# Design review: a minibinder against bacterial ribose 5-phosphate isomerase B

Target, ribose 5-phosphate isomerase B: MRYRIAIGADHGGFELKEELKGFLREMGHQVQDLGTQGEESVHYPGFAVLVARQICQGEADRGILICGTGIGMSIVANRFPGVRAALCHDLYTAIMSRKHNDANCLVLGGRVLGKGLAKEMVRVWLETSFEGGRHELRLAQIRELEKQIPDQGGGC

Starting minibinder: MLTKSELKDIIRDIDSLIDQMKMFYEYLYNAENGDEEYDPEIAKDMPKYVKQQAEVIAREAQKQ

The predicted pose of the binder on its target:
């Protein structure tokens, strides 16, 4: 399946972002690179916001966010309603984030992962379907909880 | 011959594999001693992805 993919990284994820961008295009996906471009003039958290908004607004099917560890990117992206960002460090967590959690944004640590594993994680993550069933019931509970949380900045 | 950058990639991917294997070991150990509920689907899935991750490392190490 061909996806519209929004990809973003800070300095710590830049090299991996460039590698993955080429890899994703070779797989036939449409890739929108939302930064960084190597010569920064914008605020670093903004890359996570840009990618998360693309997903939230339906302009991208999938997001990929990369920083040094991935922790900060996952925190920011998950502030957006309907964004399910999964910070993954191995094939098991990448696959389970799709099967069980219907993750639509993959978050990677550029100083944690080697390029070979990161590529394989991205490939399997994009190829793995959500299983539904009892896992859909859990997502419904999350959506219900979101309605109960005051909207302090969670708009698309 | 592998470059220094390629060696760093392999080492990081090995570190991830070691952590994943340790997680699987701890899961099985805790299930054996009653501290974890055994789930056949977890026990089937984890070694499958350990194997796949090792294959990635093997391919990285064999680059010309």
């Amino acid at each position: 399946m061909r996806y519209r993919i929004a990809i973003g990284a800070d300095h710590g994820g830049f090299e991996l972002k460039e590698e993955l961008k080429g890899f994703l295009r070779e797989m036939g996906h449409q890739v929108q690179d939302l930064g960084t471009q190597g010569e920064e003039s914008v605020h670093y958290p903004g890359f996570a916001v840009l990618v998360a908004r693309q997903i939230c607004q339906g302009e991208a099917d999938r997001g990929i966010l990369i920083c040094g560890t991935g922790i900060g990117m996952s925190i920011v992206a998950n502030r957006f309603p309907g964004v399910r960002a999964a910070l993954c460090h191995d094939l098991y967590t990448a696959i389970m984030s799709r099967k069980h959690n219907d993750a639509n944004c993959l978050v990677l640590g550029g100083r944690v992962l080697g390029k070979g594993l990161a590529k394989e994680m991205v490939r399997v993550w994009l190829e793995t379907s959500f299983e539904g069933g009892r896992h859909e019931l859990r997502l419904a509970q999350i959506r219900e909880l979101e309605k109960q949380i005051p909207d302090q900045g969670g708009g698309c | 011959m592998l470059t220094k950058s390629e060696l760093k990639d392999i080492i990081r991917d090995i570190d991830s594999l070691i952590d994943q294997m340790k997680m699987f070991y701890e899961y099985l150990y805790n299930a054996e001693n009653g501290d974890e509920e055994y789930d056949p689907e977890i026990a089937k899935d984890m070694p499958k992805y350990v194997k796949q991750q090792a294959e990635v490392i093997a391919r990285e190490a064999q680059k010309q």

All structures and binding effects described here were inferred by computation, and none was measured.

## 1. R59F and E60K

The R59F/E60K variant's predicted affinity sank far below that of the starting design, the initial reference. On binder helix 2, R59 had formed a salt bridge with target E120, and E60 had hydrogen-bonded to the backbone of target G116. The variant could not be placed reliably, but neither new side chain could be expected to reproduce those bonds.

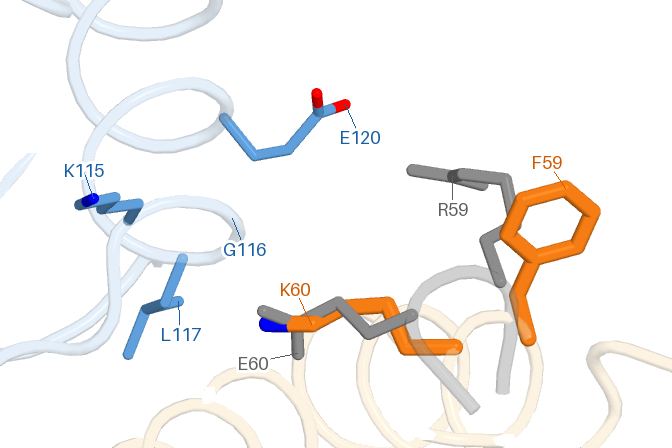
R59F and E60K near target G116 and E120, with old side chains gray, new ones orange and target residues blue. Only one of the repeated predictions is pictured each time, with dashes for its possible hydrogen bonds; only those that persist from model to model count as bonds in the text.

## 2. D9E, S16R, Q52Y and V56Q

With D9E, S16R, Q52Y and V56Q, modelled binding deteriorated sharply. Binder D9 had paired with target K115, S16 and Q52 had hydrogen-bonded to target H89 and E120 respectively, and V56 had rested against target G116 and E120. Every swap added bulk, so crowding was plausible, though no dependable complex emerged to show it.

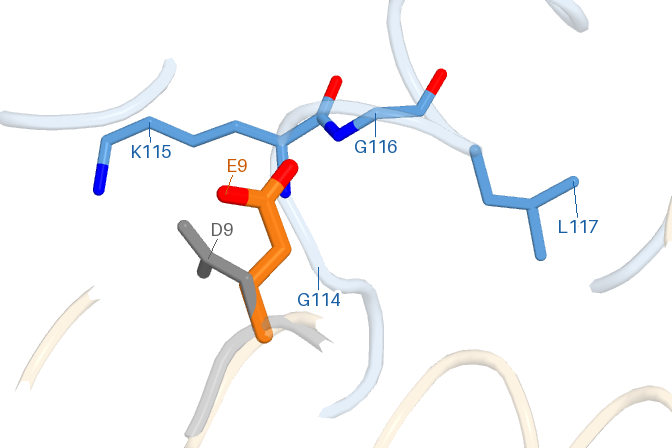
D9E near target G114 and K115, with the variant laid onto the earlier design's pose.

## 3. Q20M, M46W, Y49F and Q53W

Relative to the reference, Q20M, M46W, Y49F and Q53W were predicted to strongly disfavor complex formation. The original residues had covered target D90, L91, Y92 and I95, with binder Q53 bonding to the L91 backbone. The new arrangement was uncertain; two tryptophans may have been more than this surface could accommodate.

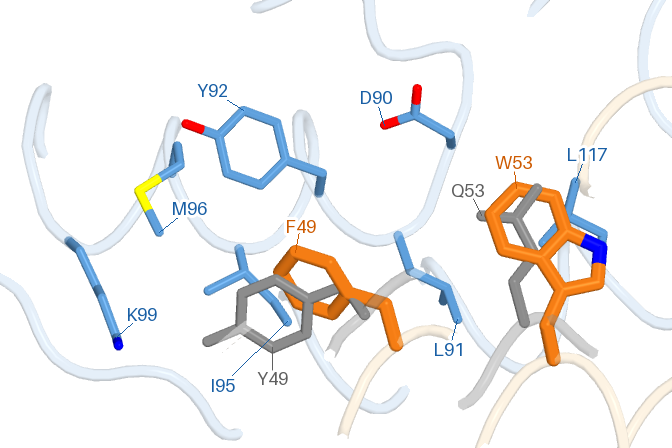
Q53W and Y49F beside target L91, Y92 and I95.

## 4. D9V

The D9V swap greatly reduced predicted affinity. On helix 1, D9 had held target K115 through both a salt bridge and a backbone hydrogen bond. A valine side chain can supply neither, which probably explained why this change alone left the binding mode unresolved.

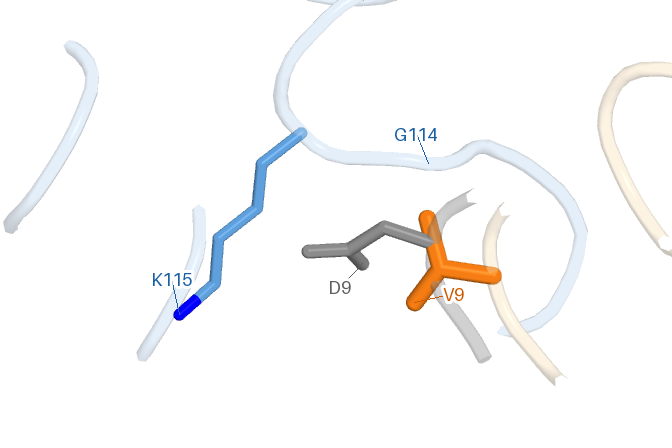
D9V next to target G114 and K115.

## 5. S16V, M23E, Y49M and Q52R

With S16V, M23E, Y49M and Q52R, predicted engagement with the target intensified, and this variant became the reference. V16 traded a hydrogen bond to the target H89 backbone for packing against D90 and L117. M49 kept target Y92 and I95 and added L91, while R52 turned a hydrogen bond with target E120 into a salt bridge and reached V124. Binder D45 also settled against target Y92.

Together, these gains apparently outweighed placing E23 near the similarly charged target D90 and losing binder Q53's bond to the target L91 backbone.

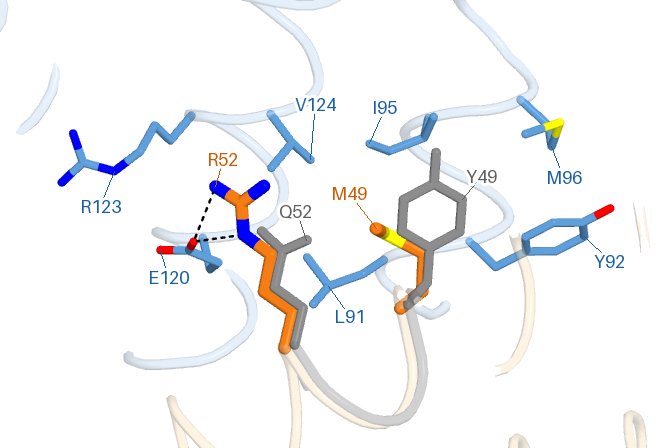
Q52R and Y49M among target L91, Y92, I95 and E120.

## 6. D9E, V16A, R59K and E60P

The computed affinity of the D9E/V16A/R59K/E60P variant fell far below the reference, and its position on the target was unclear. E9 and K59 preserved the charges that had paired with target K115 and E120, but altered their geometry. A16 offered less surface to target L117, and P60 removed the partner of the target G116 backbone while possibly distorting helix 2.

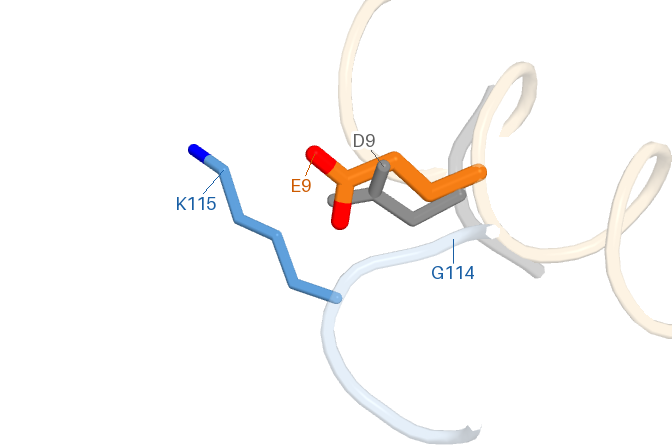
D9E beside target G114 and K115.

## 7. D13R and R52F

Predicted binding worsened severely with D13R and R52F. Binder D13 had hydrogen-bonded to the target backbone at G114 and L117, and R52 had paired with target E120. No trustworthy placement resulted. Arginine cannot accept hydrogen bonds as aspartate does, and phenylalanine has no charge, so either swap could have contributed.

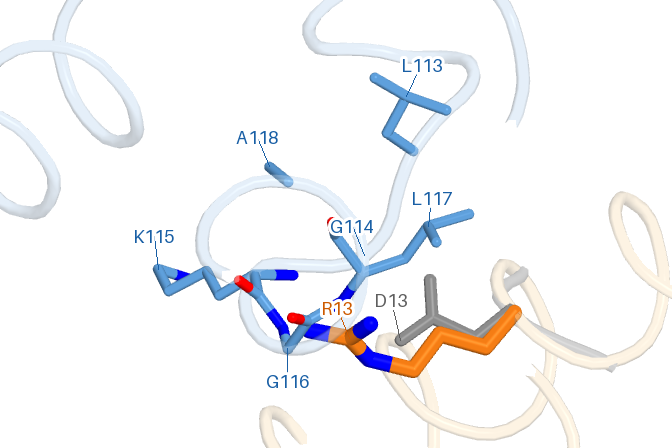
D13R near target G114 and L117, with the variant superimposed on the earlier design's pose.

## 8. M49V

Compared with the reference, M49V seemed to disfavor complex formation in the model. Valine still touched target L91 and Y92 but no longer reached I95, and binder D45 lost its packing against target Y92 and M96. The branched side chain was probably too short to span this hydrophobic patch.

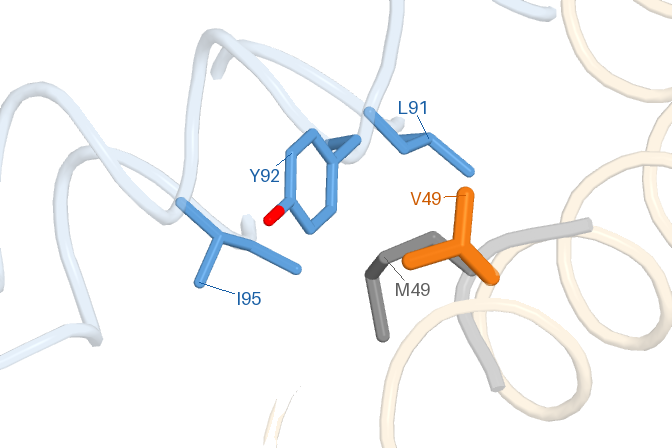
M49V facing target L91, Y92 and I95.

## 9. M49F

The M49F swap lowered predicted affinity. Phenylalanine retained target Y92 and I95 but missed L91, as the original tyrosine had. Binder D45 lost its contacts with target Y92, M96 and K99, although binder D9 regained a bond to the target K115 backbone. Methionine's combination of length and flexibility appeared to fit better than a rigid ring.

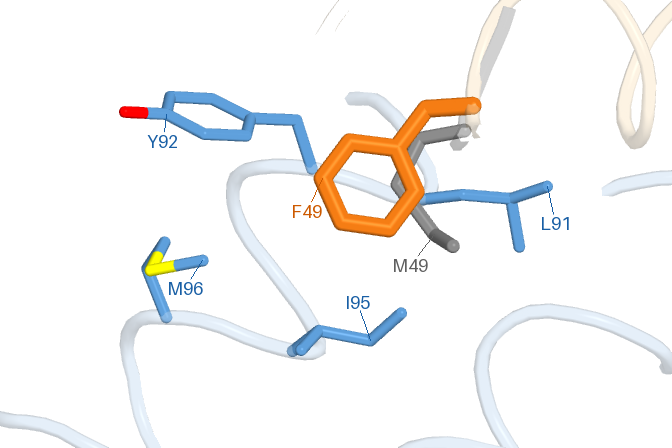
M49F with target L91, Y92, I95 and M96.

## 10. V16H

The V16H variant's modelled engagement faded steeply. Histidine gave up packing on target D90, hydrogen-bonded to the H89 and V112 backbones and lay against L113 and L117. Meanwhile, binder R12 lost its contacts with target G110 and G114, and E60 lost its bond to target G116. Accommodating the ring probably cost more elsewhere than its new bonds returned.

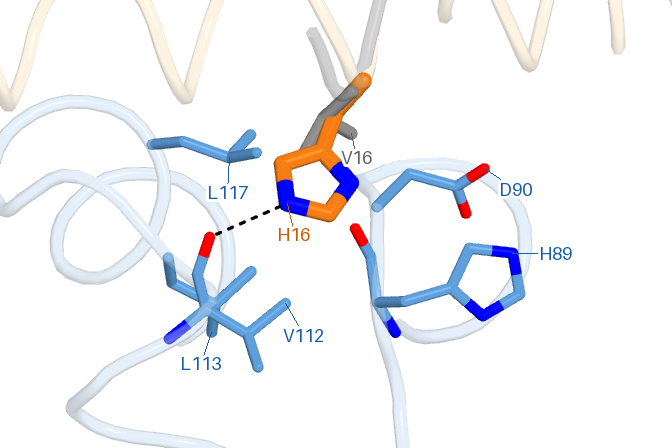
V16H among target H89, D90, V112, L113 and L117.

## 11. D9G and E60D

The D9G/E60D variant's predicted affinity dropped below the reference. Glycine gave up the salt bridge to target K115, and the shorter D60 only grazed target G116, without the backbone hydrogen bond. Binder R12 also slipped off target G114. Both swaps apparently withdrew acidic groups from the start of the same target helix.

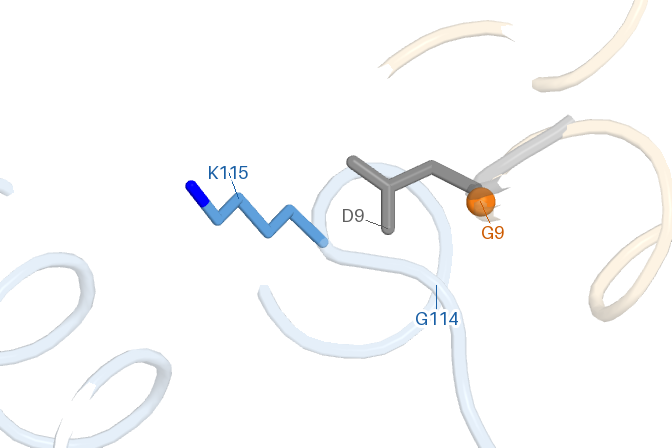
D9G near target G114 and K115.

## 12. Q20S

With Q20S, predicted binding improved greatly, and the variant became the reference. On helix 1, glutamine had merely leaned on target D90, whereas serine hydrogen-bonded to it. Binder E23 gained a hydrogen bond to target H89, and Q53 recovered its bond to the target L91 backbone. The smaller side chain may have let both helices seat more favorably.

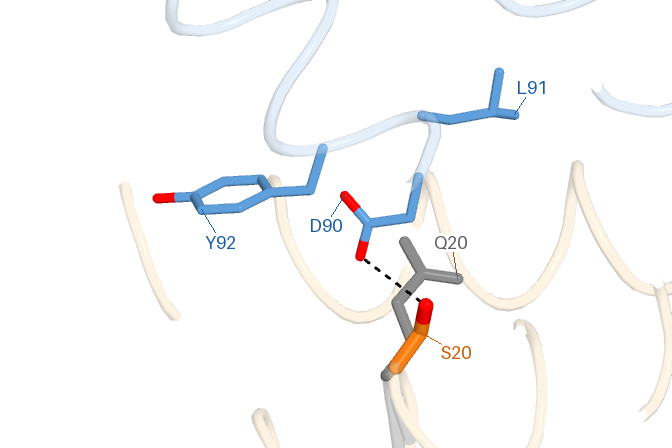
Q20S beside target D90, L91 and Y92.

## 13. E23M and R52A

Against the reference, E23M and R52A were computed to disfavor complex formation heavily. M23 lost the hydrogen bond to target H89, while A52 lost the salt bridge to target E120 and scarcely reached L91. Binder D45 also came away from target Y92. Removing the like-charge pairings with target D90 and R123 evidently did not compensate.

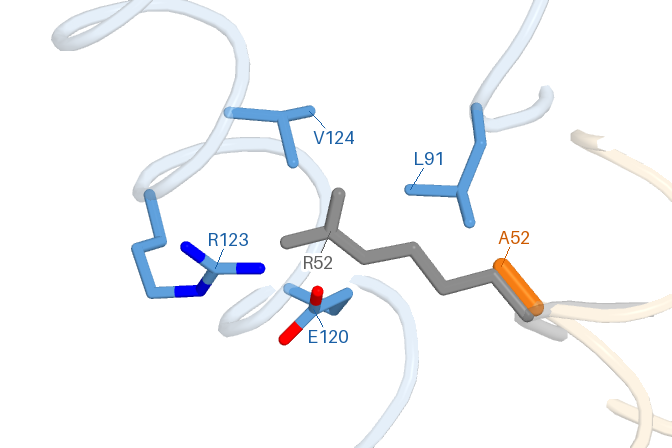
R52A near target L91, E120 and R123.

## 14. D19N and D45L

The D19N and D45L swaps enhanced predicted affinity, and both entered the reference. On helix 2, D45 had touched target Y92 and paired with K99; leucine surrendered that salt bridge but packed against Y92, I95 and M96. Binder position 19 went from no stable contact to brushing target H89. Broader hydrophobic coverage was the likelier explanation, though neither swap was tested alone.

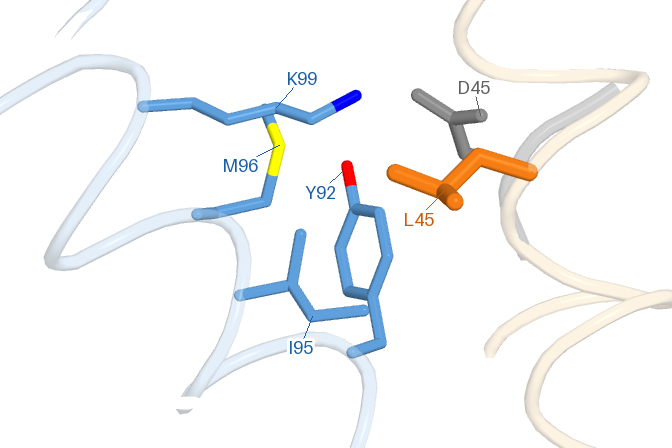
D45L among target Y92, I95, M96 and K99.

## 15. D13N and R52S

The D13N/R52S variant's predicted engagement weakened. N13 kept the backbone bond to target G114 but lost the one to L117, consistent with an amide replacing one of aspartate's accepting oxygens. S52 forfeited the salt bridge to target E120 and most contact with L91. Binder D9's backbone bond to target K115 and R12's packing on target G114 also disappeared.

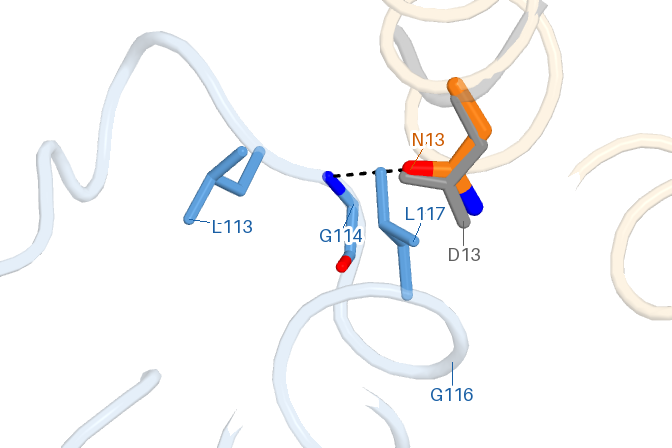
D13N beside target G114 and L117.

## 16. E23Y

The E23Y variant's computed affinity fell below the reference. Tyrosine rested against target H89, where glutamate had made a hydrogen bond. That bond seemed to be worth more than relief from the nearby negative charge of target D90.

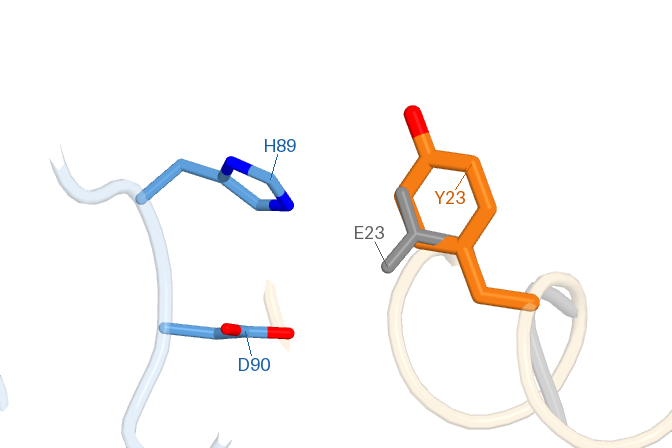
E23Y next to target H89 and D90.

## 17. D9R

Modelled binding deteriorated drastically with D9R. Arginine found a salt bridge with target E15, but replaced aspartate's bonds to target K115 with a close approach of positive charges. Binder R12 also lost its bond to the target R111 backbone. As with D9V, the result suggested that this position needed an acid.

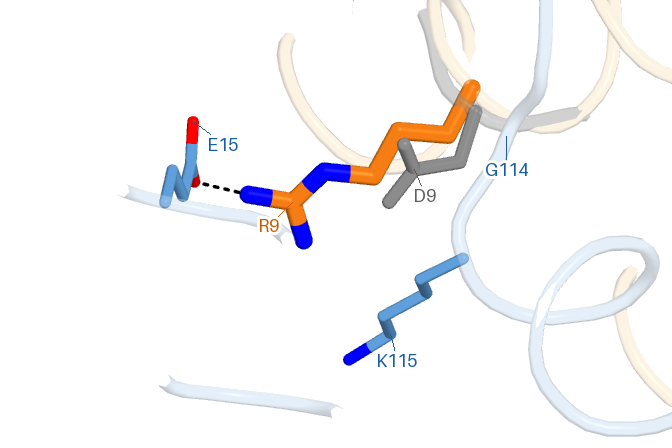
D9R with target E15, G114 and K115.

## 18. N19Q and S20R

Relative to the reference, N19Q and S20R made predicted complex formation much less favorable. R20 replaced serine's hydrogen bond to target D90 with a salt bridge and touched Y92. However, binder E23 lost its bond to target H89, and Q19 made no lasting contact. That E23 bond had also been absent with Q20, hinting that long side chains here held helix 1 away.

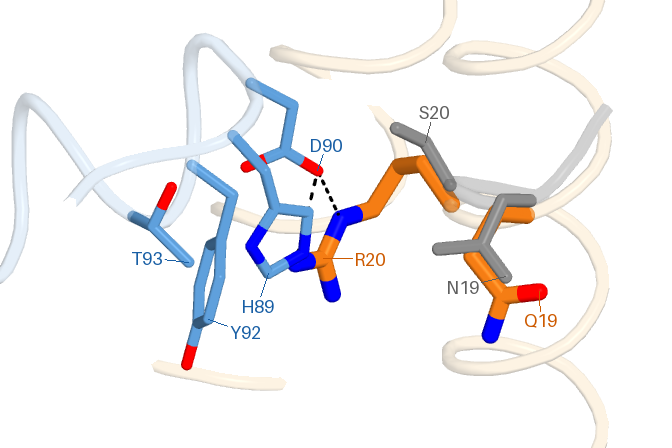
S20R and N19Q near target H89, D90 and Y92.

## The best design and what the predictions favored

The best design was variant 14, which carried S16V, D19N, Q20S, M23E, D45L, Y49M and Q52R. It had a confidently modelled interface and was predicted to bind far better than the start.

Its sequence: MLTKSELKDIIRDIDVLINSMKEFYEYLYNAENGDEEYDPEIAKLMPKMVKRQAEVIAREAQKQ

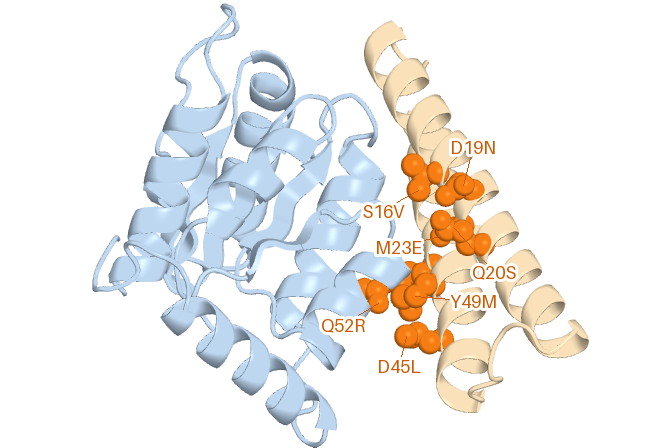
The whole final complex, with the target pale blue, the binder pale orange and side chains that differ from the start as orange spheres.

On helix 1, the predictions favored aspartates at 9 and 13 to bond with the target backbone at G114, K115 and L117, with D9 also balancing the charge of K115. Binder R12, never varied, held the neighboring target loop at G110 and R111. Around target H89 and D90, the preferred set was a compact hydrophobic residue at 16, a small hydrogen-bond donor at 20 and glutamate at 23.

On helix 2, they favored aliphatic L45 and M49 over the target patch of L91, Y92, I95 and M96. Binder R52 and R59 paired with target E120, while Q53 and E60 bonded to the target backbone at L91 and G116. Of these helix 2 positions, only 49 was varied alone.

The predictions argued against removing the acid at 9, placing histidine at 16, using long side chains at 20, and putting a short or aromatic residue at 49. New hydrogen bonds or salt bridges were a poor trade when they disturbed the binder's hold on the target backbone from G110 to L117.